The target is a GGDEF domain-containing protein from Escherichia coli.

Target sequence: MSENNGFCVFDIDGFKKINDSLGHLFGDEVLVRVVCLIKSSLPEESGNIYRLGGDEFAIIYRKSKACDLIEILNKVVSFNVGGLECSCSIGVSNSKECNYDNVKMKLLADERLYKSKEKGKKQITIS

Starting nanobody, numbered sequentially along its chain: EVQLVESGGGLVQAGGSLRLSCVASGINANLNRMAWYRQPPGNERDWVATIYRDRTDYADSVKGRFTVSRDNAKNTLYLQMNSLEPEDTATYYCWDLANQIWGQGTLVTVSS

This is the structural model for those sequences.
């Protein structure tokens, strides 16, 4: 199989501060908004979003086009909840660049997530 | 433009109660996404409570003692403060999350 699948990992920038300044109930609303934004844009046959814990998420994306995944991810790079401007930092990897090694895909996505945070958050790193 | 005016602060003995009011005015004023904060003398502003639609949430330090409520007909948000402690001494502010507007604050002093 030579299909080029996508994997991304991301979290909500400043999520602890959101909880500390508005309460955990509101923090939960932010988490729900992230899931809704992704699910409303991610075609059922294309992939799934998973919550890894806390404010961390992963998406497993079955190949179509890399730009389709990026368009979906941009919906959570910057979003609003009840008047509060929120953002995510995101790391993306694909199966071809990782020689179809799932462990390598996860490690690379994690490294790119860290790079997004280093560069000022609120962005996607795909290379 | 939305404006928020707090009132009801004052001096009270430890163990006492106060009810703060926050009156919202302006064309787009509503009470669906509001919060209470407090700033103790010489300290940073601390979160106290949030009301978001039909749900409320409280800081651990005030849970069970403070209650947020609202009267939409009067565009007024309330903070009922019971069993007050000297550590509750602060200027209390209401905040409209949707419009990003603060009130001017009302001072609460709790004496021992």
């Amino acid at each position: 199989m030579s299909e080029n699948n996508g994997f991304c990992v991301f979290d909500i920038d400043g999520f602890k501060k959101i909880n500390d300044s508005l309460g955990h109930l509101f923090g939960d609303e932010v988490l729900v908004r992230v899931v809704c934004l992704i699910k409303s844009s991610l075609p059922e046959e294309s992939g799934n979003i998973y919550r890894l814990g806390g404010d961390e998420f992963a998406i497993i994306y079955r190949k179509s086009k890399a730009c389709d995944l990026i368009e979906i991810l941009n919906k959570v790079v910057s979003f609003n909840v009840g008047g509060l401007e929120c953002s995510c930092s995101i790391g993306v990897s694909n199966s071809k660049e990782c020689n179809y090694d799932n462990v390598k895909m996860k490690l690379l996505a994690d490294e790119r997530l860290y790079k997004s945070k280093e560069k000022g958050k609120k962005q996607i790193t795909i290379s | 433009e939305v404006q928020l005016v707090e009132s009801g602060g004052g001096l009270v003995q430890a163990g006492g109660s106060l009810r703060l009011s926050c009156v919202a005015s302006g064309i787009n004023a509503n009470l669906n996404r509001m919060a209470w904060y407090r700033q103790p003398p010489g300290n940073e502003r601390d979160w106290v409570a949030t009301i978001y639609r039909d749900r409320t949430d409280y800081a651990d330090s005030v849970k069970g003692r403070f209650t947020v409520s609202r009267d939409n007909a009067k565009n007024t948000l309330y903070l009922q403060m019971n069993s007050l402690e000297p550590e509750d001494t602060a200027t209390y502010y209401c905040w409209d999350l949707a419009n990003q507007i603060w009130g001017q604050g009302t001072l609460v002093t709790v004496s021992s």

All structures and binding effects here are computational predictions, with no experimental measurements behind them.

## Round 1: positions 33, 55 and 98

What happens when the binder changes Arg33 to Leu, Arg55 to Lys and Ala98 to Pro? The result is expected to be a stronger binder and becomes the working design.

In CDR1, Arg33 lay against target Gly82, while Leu33 also reaches the hydrophobic Leu22 and Phe26. In CDR2, position 55 trades contact with target Leu25 for a salt bridge to Glu29. In CDR3, Pro98 rests on target Gly83, which alanine only grazed. Each change is chemically plausible, but their contributions cannot be separated.

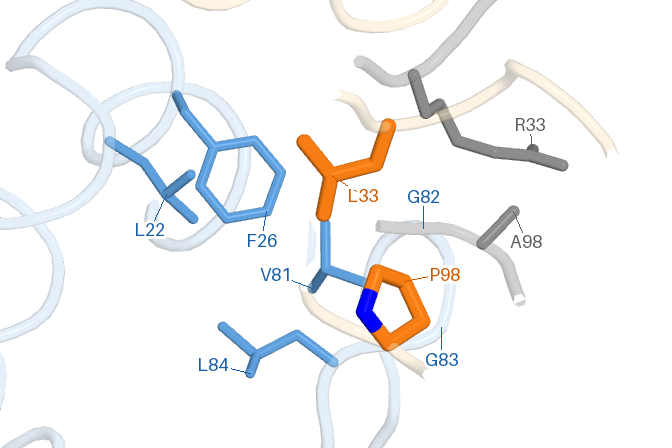
Arg33 to Leu and Ala98 to Pro near target Leu22, Phe26, Gly82 and Gly83, with old side chains gray, new ones orange and target residues blue. These views use one predicted model apiece and draw its polar contacts as dashes; some don't hold up in repeat predictions, and the text doesn't count them.

## Round 2: position 32

How does the binder respond to Asn32 to Trp in CDR1? This edit is predicted to be very harmful and is dropped. Asparagine only brushed target Gly82, and the tryptophan variant cannot be placed reliably on the target. The large ring may not fit this edge of the interface.

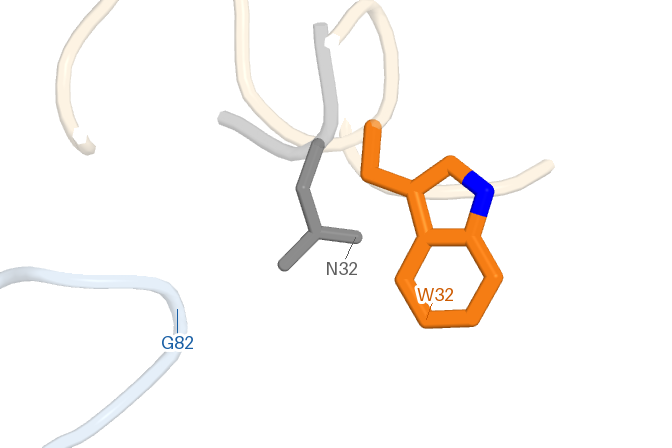
Asn32 to Trp beside target Gly82.

## Round 3: position 57

What follows from Asp57 to Tyr in the binder's CDR2? A far weaker binder is expected, so aspartate stays. Asp57 hydrogen bonds to the backbone of target His24 and Leu25 and leans against Leu25, whereas the variant has no dependable binding mode. A short carboxylate suits backbone amides near the start of a helix, and tyrosine probably cannot reproduce that geometry.

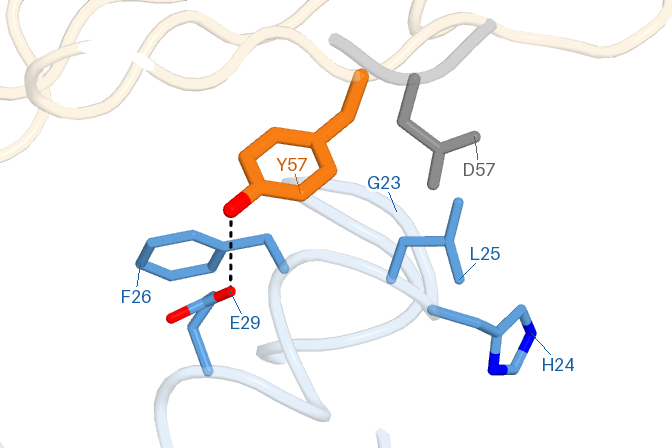
Asp57 to Tyr near target His24, Leu25 and Phe26.

## Round 4: position 100

Does Gln100 to Asn, in the binder's CDR3, make a difference? It is predicted to be helpful and joins the working design. Neither amide touches the target consistently, and the only other change is that binder Leu97 loses contact with target Leu84. The contacts do not explain the gain.

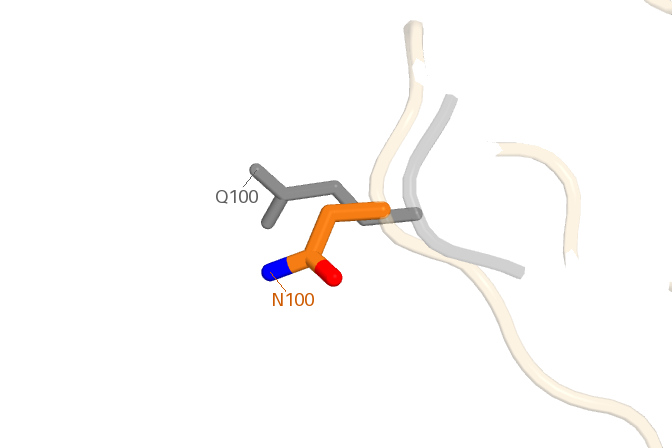
Gln100 to Asn, with no target residue near enough to draw.

## Round 5: positions 32, 33 and 52

How does the binder fare with Asn32 to Asp, Leu33 to Asn and Tyr52 to Phe? The trio is predicted to be harmful and is set aside.

Asp32 makes no lasting contact. Asn33 hydrogen bonds to the backbone of target Gly82 but gives up leucine's contact with Phe26. In CDR2, Phe52 keeps target Phe26 and Glu29 while losing Val81 and Gly82. Reduced nonpolar contact could be the cost, though no single edit can be blamed.

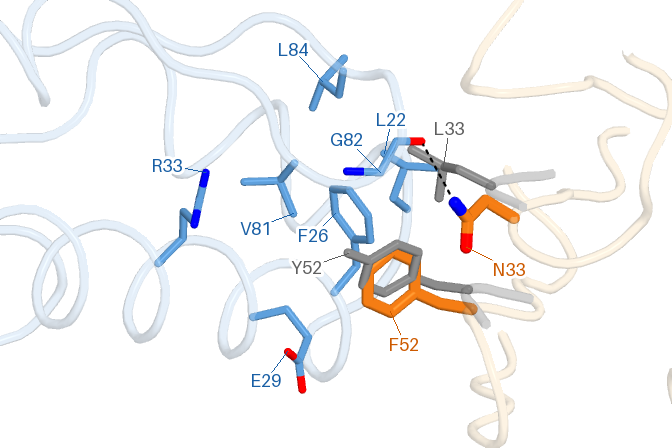
Tyr52 to Phe and Leu33 to Asn near target Phe26, Glu29, Val81 and Gly82.

## Round 6: position 57

What about Asp57 to Ser in the binder? This variant is expected to be a much weaker binder and is discarded. No trustworthy complex emerges to replace the one in which Asp57 held the backbone of target His24 and Leu25. Since a small replacement fares as poorly as a large one, bulk alone is an unlikely explanation. The carboxylate's charge and reach probably matter.

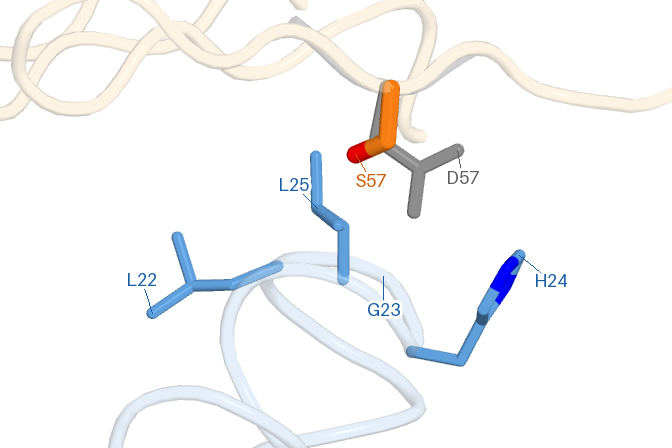
Asp57 to Ser near target Gly23, His24 and Leu25.

## Round 7: positions 33, 50 and 52

Where do Leu33 to Met, Thr50 to Val and Tyr52 to Thr take the binder? Together they are predicted to be severely harmful, and none is kept.

The variant's placement is uncertain, so only the old contacts offer clues. Thr50, in CDR2, hydrogen bonds to the backbone of target Leu22, which valine's side chain cannot do. Threonine at 52 is probably too short to span target Phe26, Glu29, Val81 and Gly82. Methionine also changes the shape that meets target Phe26.

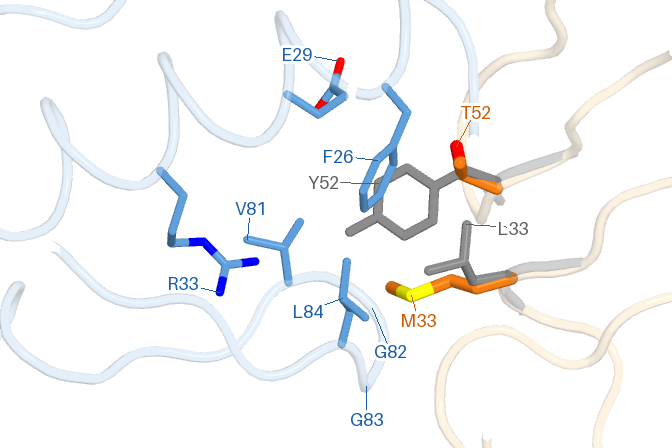
Leu33 to Met and Tyr52 to Thr, laid onto the earlier pose near target Phe26, Glu29 and Gly82.

## Round 8: positions 52, 55 and 57

What comes of combining Tyr52 to Leu, Lys55 to Arg and Asp57 to Tyr in the binder? The prediction is a far weaker binder, leaving the working design unchanged. No convincing complex forms. Tyr57 was very damaging alone and could account for this, so little is learned about losing the ring at 52 or changing the partner of target Glu29.

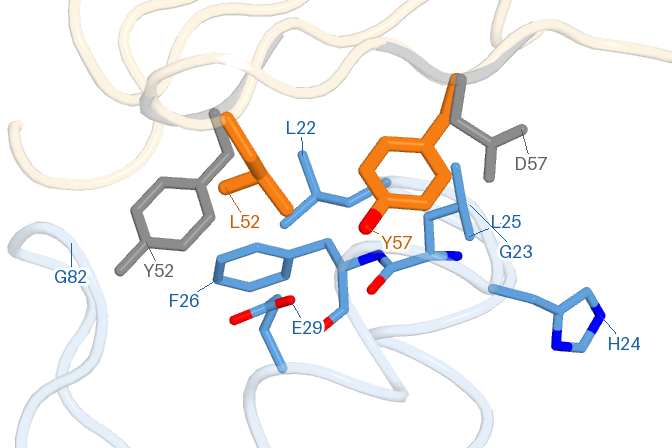
Tyr52 to Leu and Asp57 to Tyr, laid onto the earlier pose near target His24, Leu25, Phe26 and Glu29.

## Round 9: positions 52, 53 and 97

How do the binder edits Tyr52 to Leu, Arg53 to Lys and Leu97 to Glu play out? They are expected to give a weaker binder and are not adopted.

The binder shifts, and Leu52 only skims target Leu25 and Glu29. Arg53 sat near the target's similarly charged Arg33, while Lys53 makes no lasting contact. Glu97 leaves target Leu22 for Phe26 and a hydrogen bond to the Gly82 backbone, but approaches the negative Glu29. Binder Tyr37 and Thr50 lose their hydrogen bonds to the backbone of target Ser21 and Leu22. The new contacts apparently fail to cover these losses.

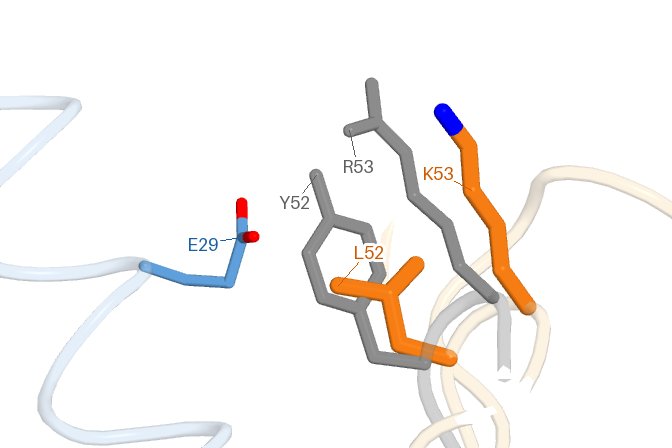
Tyr52 to Leu and Arg53 to Lys near target Glu29, with the old binder laid onto the new pose.

## Round 10: position 52

What does the binder's Tyr52 to Leu do alone? It is predicted to be very harmful, and tyrosine remains. Leucine still meets target Phe26 and Glu29 but misses Val81 and Gly82. Binder Thr50 and Lys55 also lose close contact with target Leu22 and Glu29, respectively. A broad ring seems better able to bridge these parts of the target.

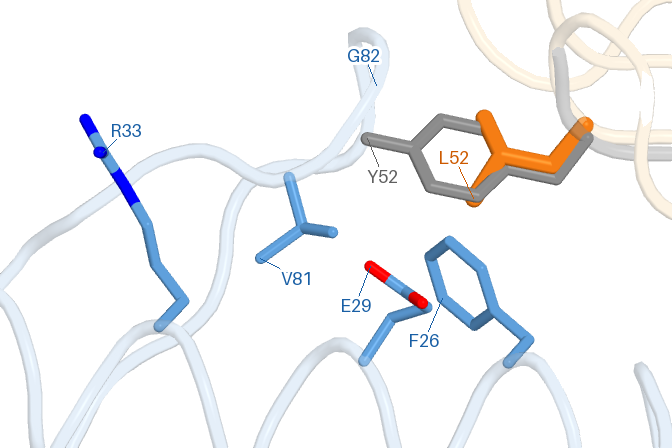
Tyr52 to Leu near target Phe26, Glu29, Val81 and Gly82.

## Round 11: positions 50, 53 and 98

What if the binder takes Thr50 to His, Arg53 to Met and Pro98 to Leu? A much weaker binder is expected, and all three are dropped. The complex cannot be modelled with confidence. Methionine removes a positive charge near target Arg33, but histidine may crowd target Leu22, and leucine lacks the rigid ring that rested on Gly83. Which matters most is unresolved.

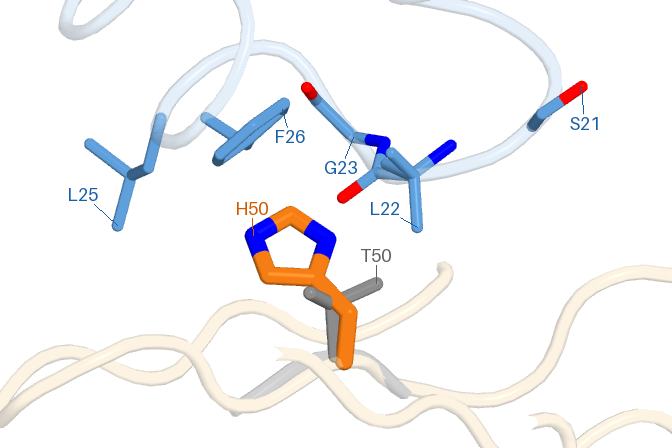
Thr50 to His, laid onto the earlier pose near target Ser21, Leu22 and Gly23.

## Round 12: position 56

Does Thr56 to Ser, in the binder's CDR2, change anything? The edit is predicted to be harmless but brings no clear gain, so threonine stays. Both residues just graze target Leu25, suggesting that the methyl group contributes little. Binder Leu97 regains contact with target Leu84 without evident benefit.

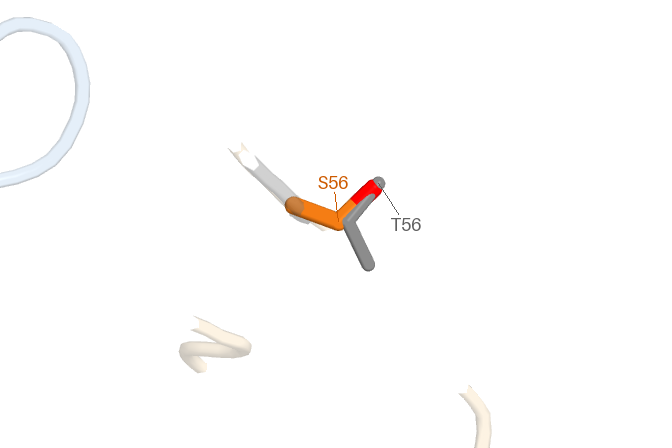
Thr56 to Ser, with no target residue close enough to show.

## Round 13: position 97

What is the effect of Leu97 to Val in the binder's CDR3? The variant is expected to be a much stronger binder and becomes the working design. Valine keeps leucine's contact with target Leu22, and binder Trp95 now meets that residue too. The shorter side chain may let both settle around Leu22, although this modest change in contacts only partly explains so large a gain.

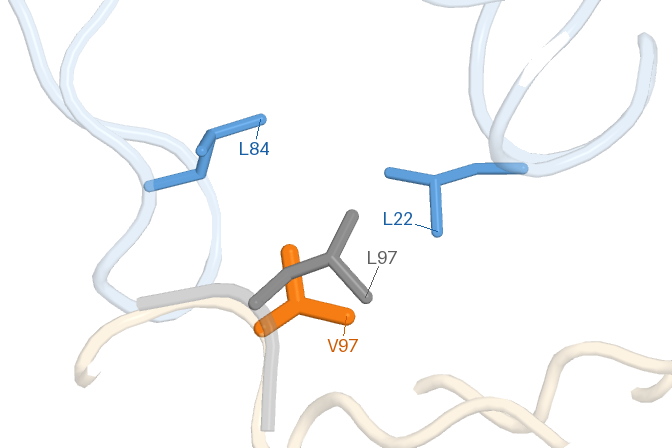
Leu97 to Val near target Leu22 and Leu84.

## Round 14: positions 52, 57 and 97

How does the binder take Tyr52 to Phe, Asp57 to Asn and Val97 to Ile? The set is predicted to be highly harmful and is not carried forward. No reliable arrangement is found. Asparagine removes the charge facing the backbone of target His24 and Leu25, a natural suspect given earlier results at 57. However, the added bulk beside target Leu22 or the missing hydroxyl at 52 could contribute.

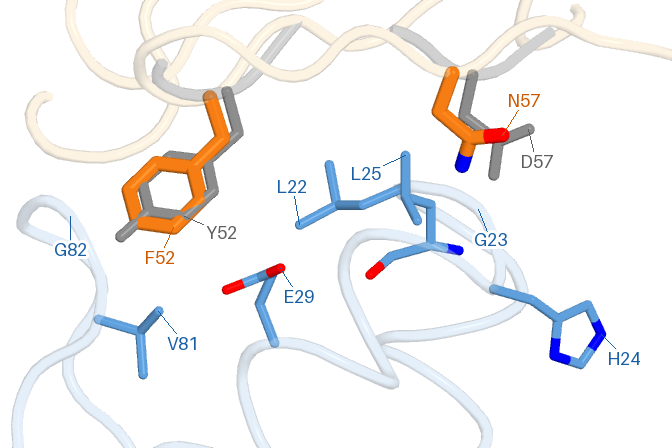
Tyr52 to Phe and Asp57 to Asn near target His24, Leu25, Glu29 and Val81.

## Round 15: positions 50, 55 and 98

What results from the binder edits Thr50 to Asp, Lys55 to Gln and Pro98 to Leu? They are expected to make a far weaker binder, so the working design stands. The variant has no well-defined position on the target. Aspartate would put a charge beside target Leu22, glutamine cannot form a salt bridge with Glu29, and proline's fit against Gly83 is given up. Any of these might be responsible.

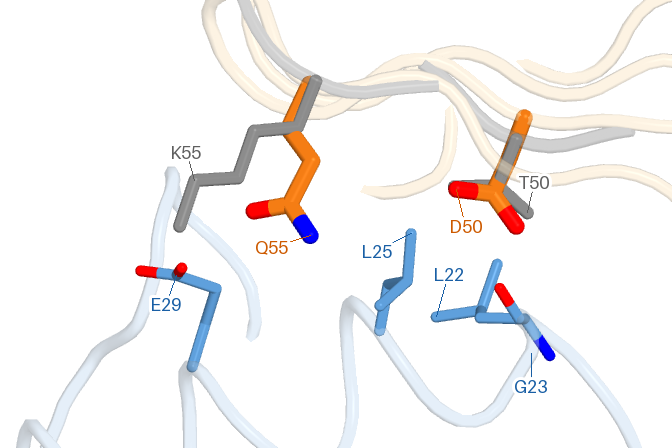
Thr50 to Asp and Lys55 to Gln, laid onto the earlier pose near target Leu22, Leu25 and Glu29.

## Round 16: position 33

What happens with Leu33 to Arg, the binder's original residue? The reversal is predicted to be very harmful, and leucine is retained. Leu33 lies against target Phe26, while the arginine variant yields no credible complex. A long, charged side chain probably suits this hydrophobic spot poorly. The starting design did accommodate arginine, so the penalty may depend on the other edits.

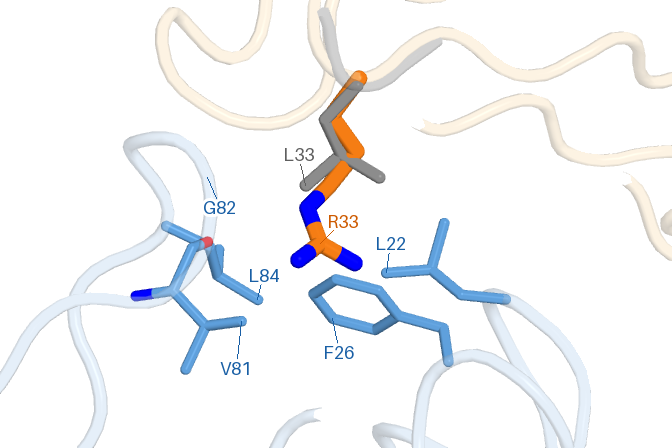
Leu33 to Arg, laid onto the earlier pose near target Leu22, Phe26 and Gly82.

## Round 17: position 52

How does the binder's Tyr52 to Phe fare by itself? It is predicted to be harmless, and with no clear advantage the working design keeps tyrosine. Phenylalanine preserves the contacts with target Phe26, Glu29, Val81 and Gly82. Set beside the leucine result, this suggests that the ring matters and the hydroxyl is dispensable.

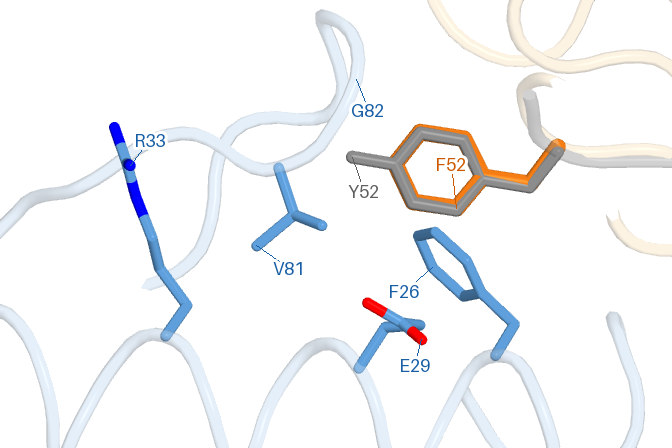
Tyr52 to Phe near target Phe26, Glu29, Val81 and Gly82.

## Round 18: position 33

What does Leu33 to Asn do as the binder's only edit? A weaker binder is expected, so leucine stays. Asparagine touches target Gly82 and hydrogen bonds to its backbone but loses Phe26. Binder Val97 gains target Leu84, while Tyr52 loses Val81. As in round 5, the hydrogen bond seems a poor trade for hydrophobic contact.

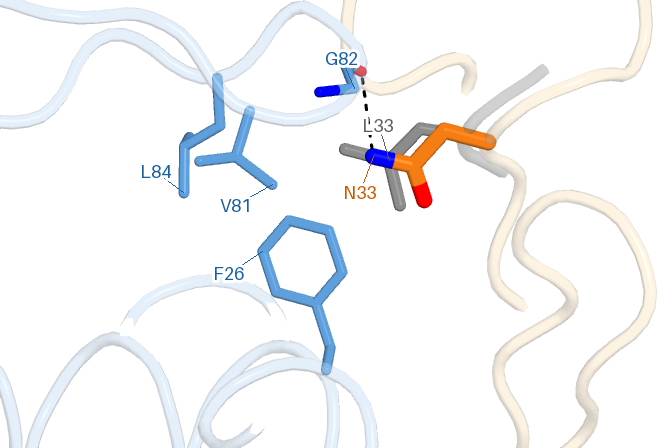
Leu33 to Asn near target Phe26, Val81, Gly82 and Leu84.

## Round 19: positions 33, 52 and 98

Where do Leu33 to Ile, Tyr52 to Arg and Pro98 to Gly leave the binder? This combination is predicted to be severely harmful and is discarded. Its binding mode is unresolved. Isoleucine alters the branching beside target Phe26, arginine replaces the bridging ring, and glycine may loosen the loop facing target Gly83. Their effects cannot be told apart.

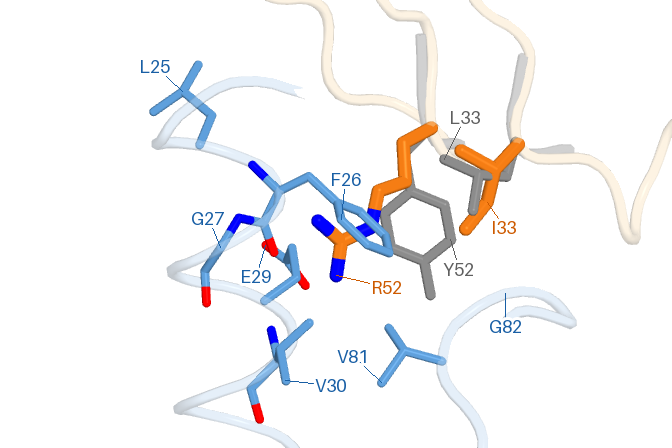
Tyr52 to Arg and Leu33 to Ile, laid onto the earlier pose near target Phe26, Glu29, Val81 and Gly82.

## What the predictions favor

The best design is the one from round 13, carrying Arg33 to Leu, Arg55 to Lys, Leu97 to Val, Ala98 to Pro and Gln100 to Asn. It is expected to be a much stronger binder than the starting nanobody, and its interface is modelled with confidence.

Final sequence: EVQLVESGGGLVQAGGSLRLSCVASGINANLNLMAWYRQPPGNERDWVATIYRDKTDYADSVKGRFTVSRDNAKNTLYLQMNSLEPEDTATYYCWDVPNNIWGQGTLVTVSS

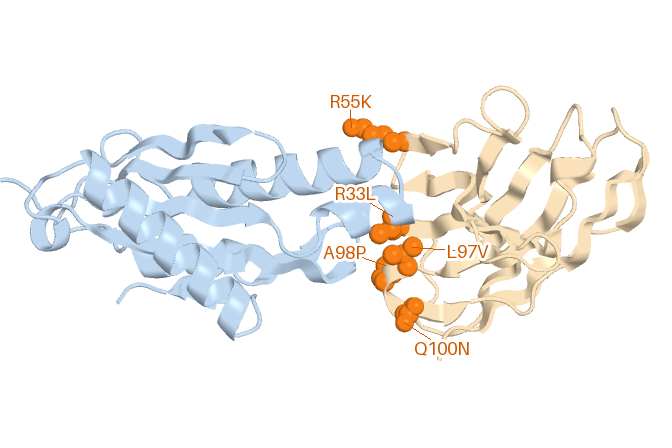
The final complex, with the target pale blue, the binder pale orange and side chains that differ from the start as orange spheres.

The predictions favor well-fitted nonpolar side chains around target Leu22 and Phe26: leucine at binder position 33, compact valine at 97 alongside Trp95, and a tyrosine or phenylalanine ring at 52 that also reaches Val81 and Gly82. The binder's framework Trp47, never varied, covers target Ser21 through Gly23.

Hydrogen bonds to the target's backbone appear to anchor this patch, from binder Asp57 to His24 and Leu25, Thr50 to Leu22, and the untouched Tyr37 to Ser21. Of these, Asp57 has the most direct support. Binder Lys55 against target Glu29 and Pro98 against Gly83 look worth keeping, though neither was edited alone and the same holds for Thr50. Binder Asn100 is favored for reasons the contacts do not reveal.

The predictions argue against tryptophan at binder position 32, arginine or asparagine at 33, a non-aromatic residue at 52, and giving up the aspartate at 57.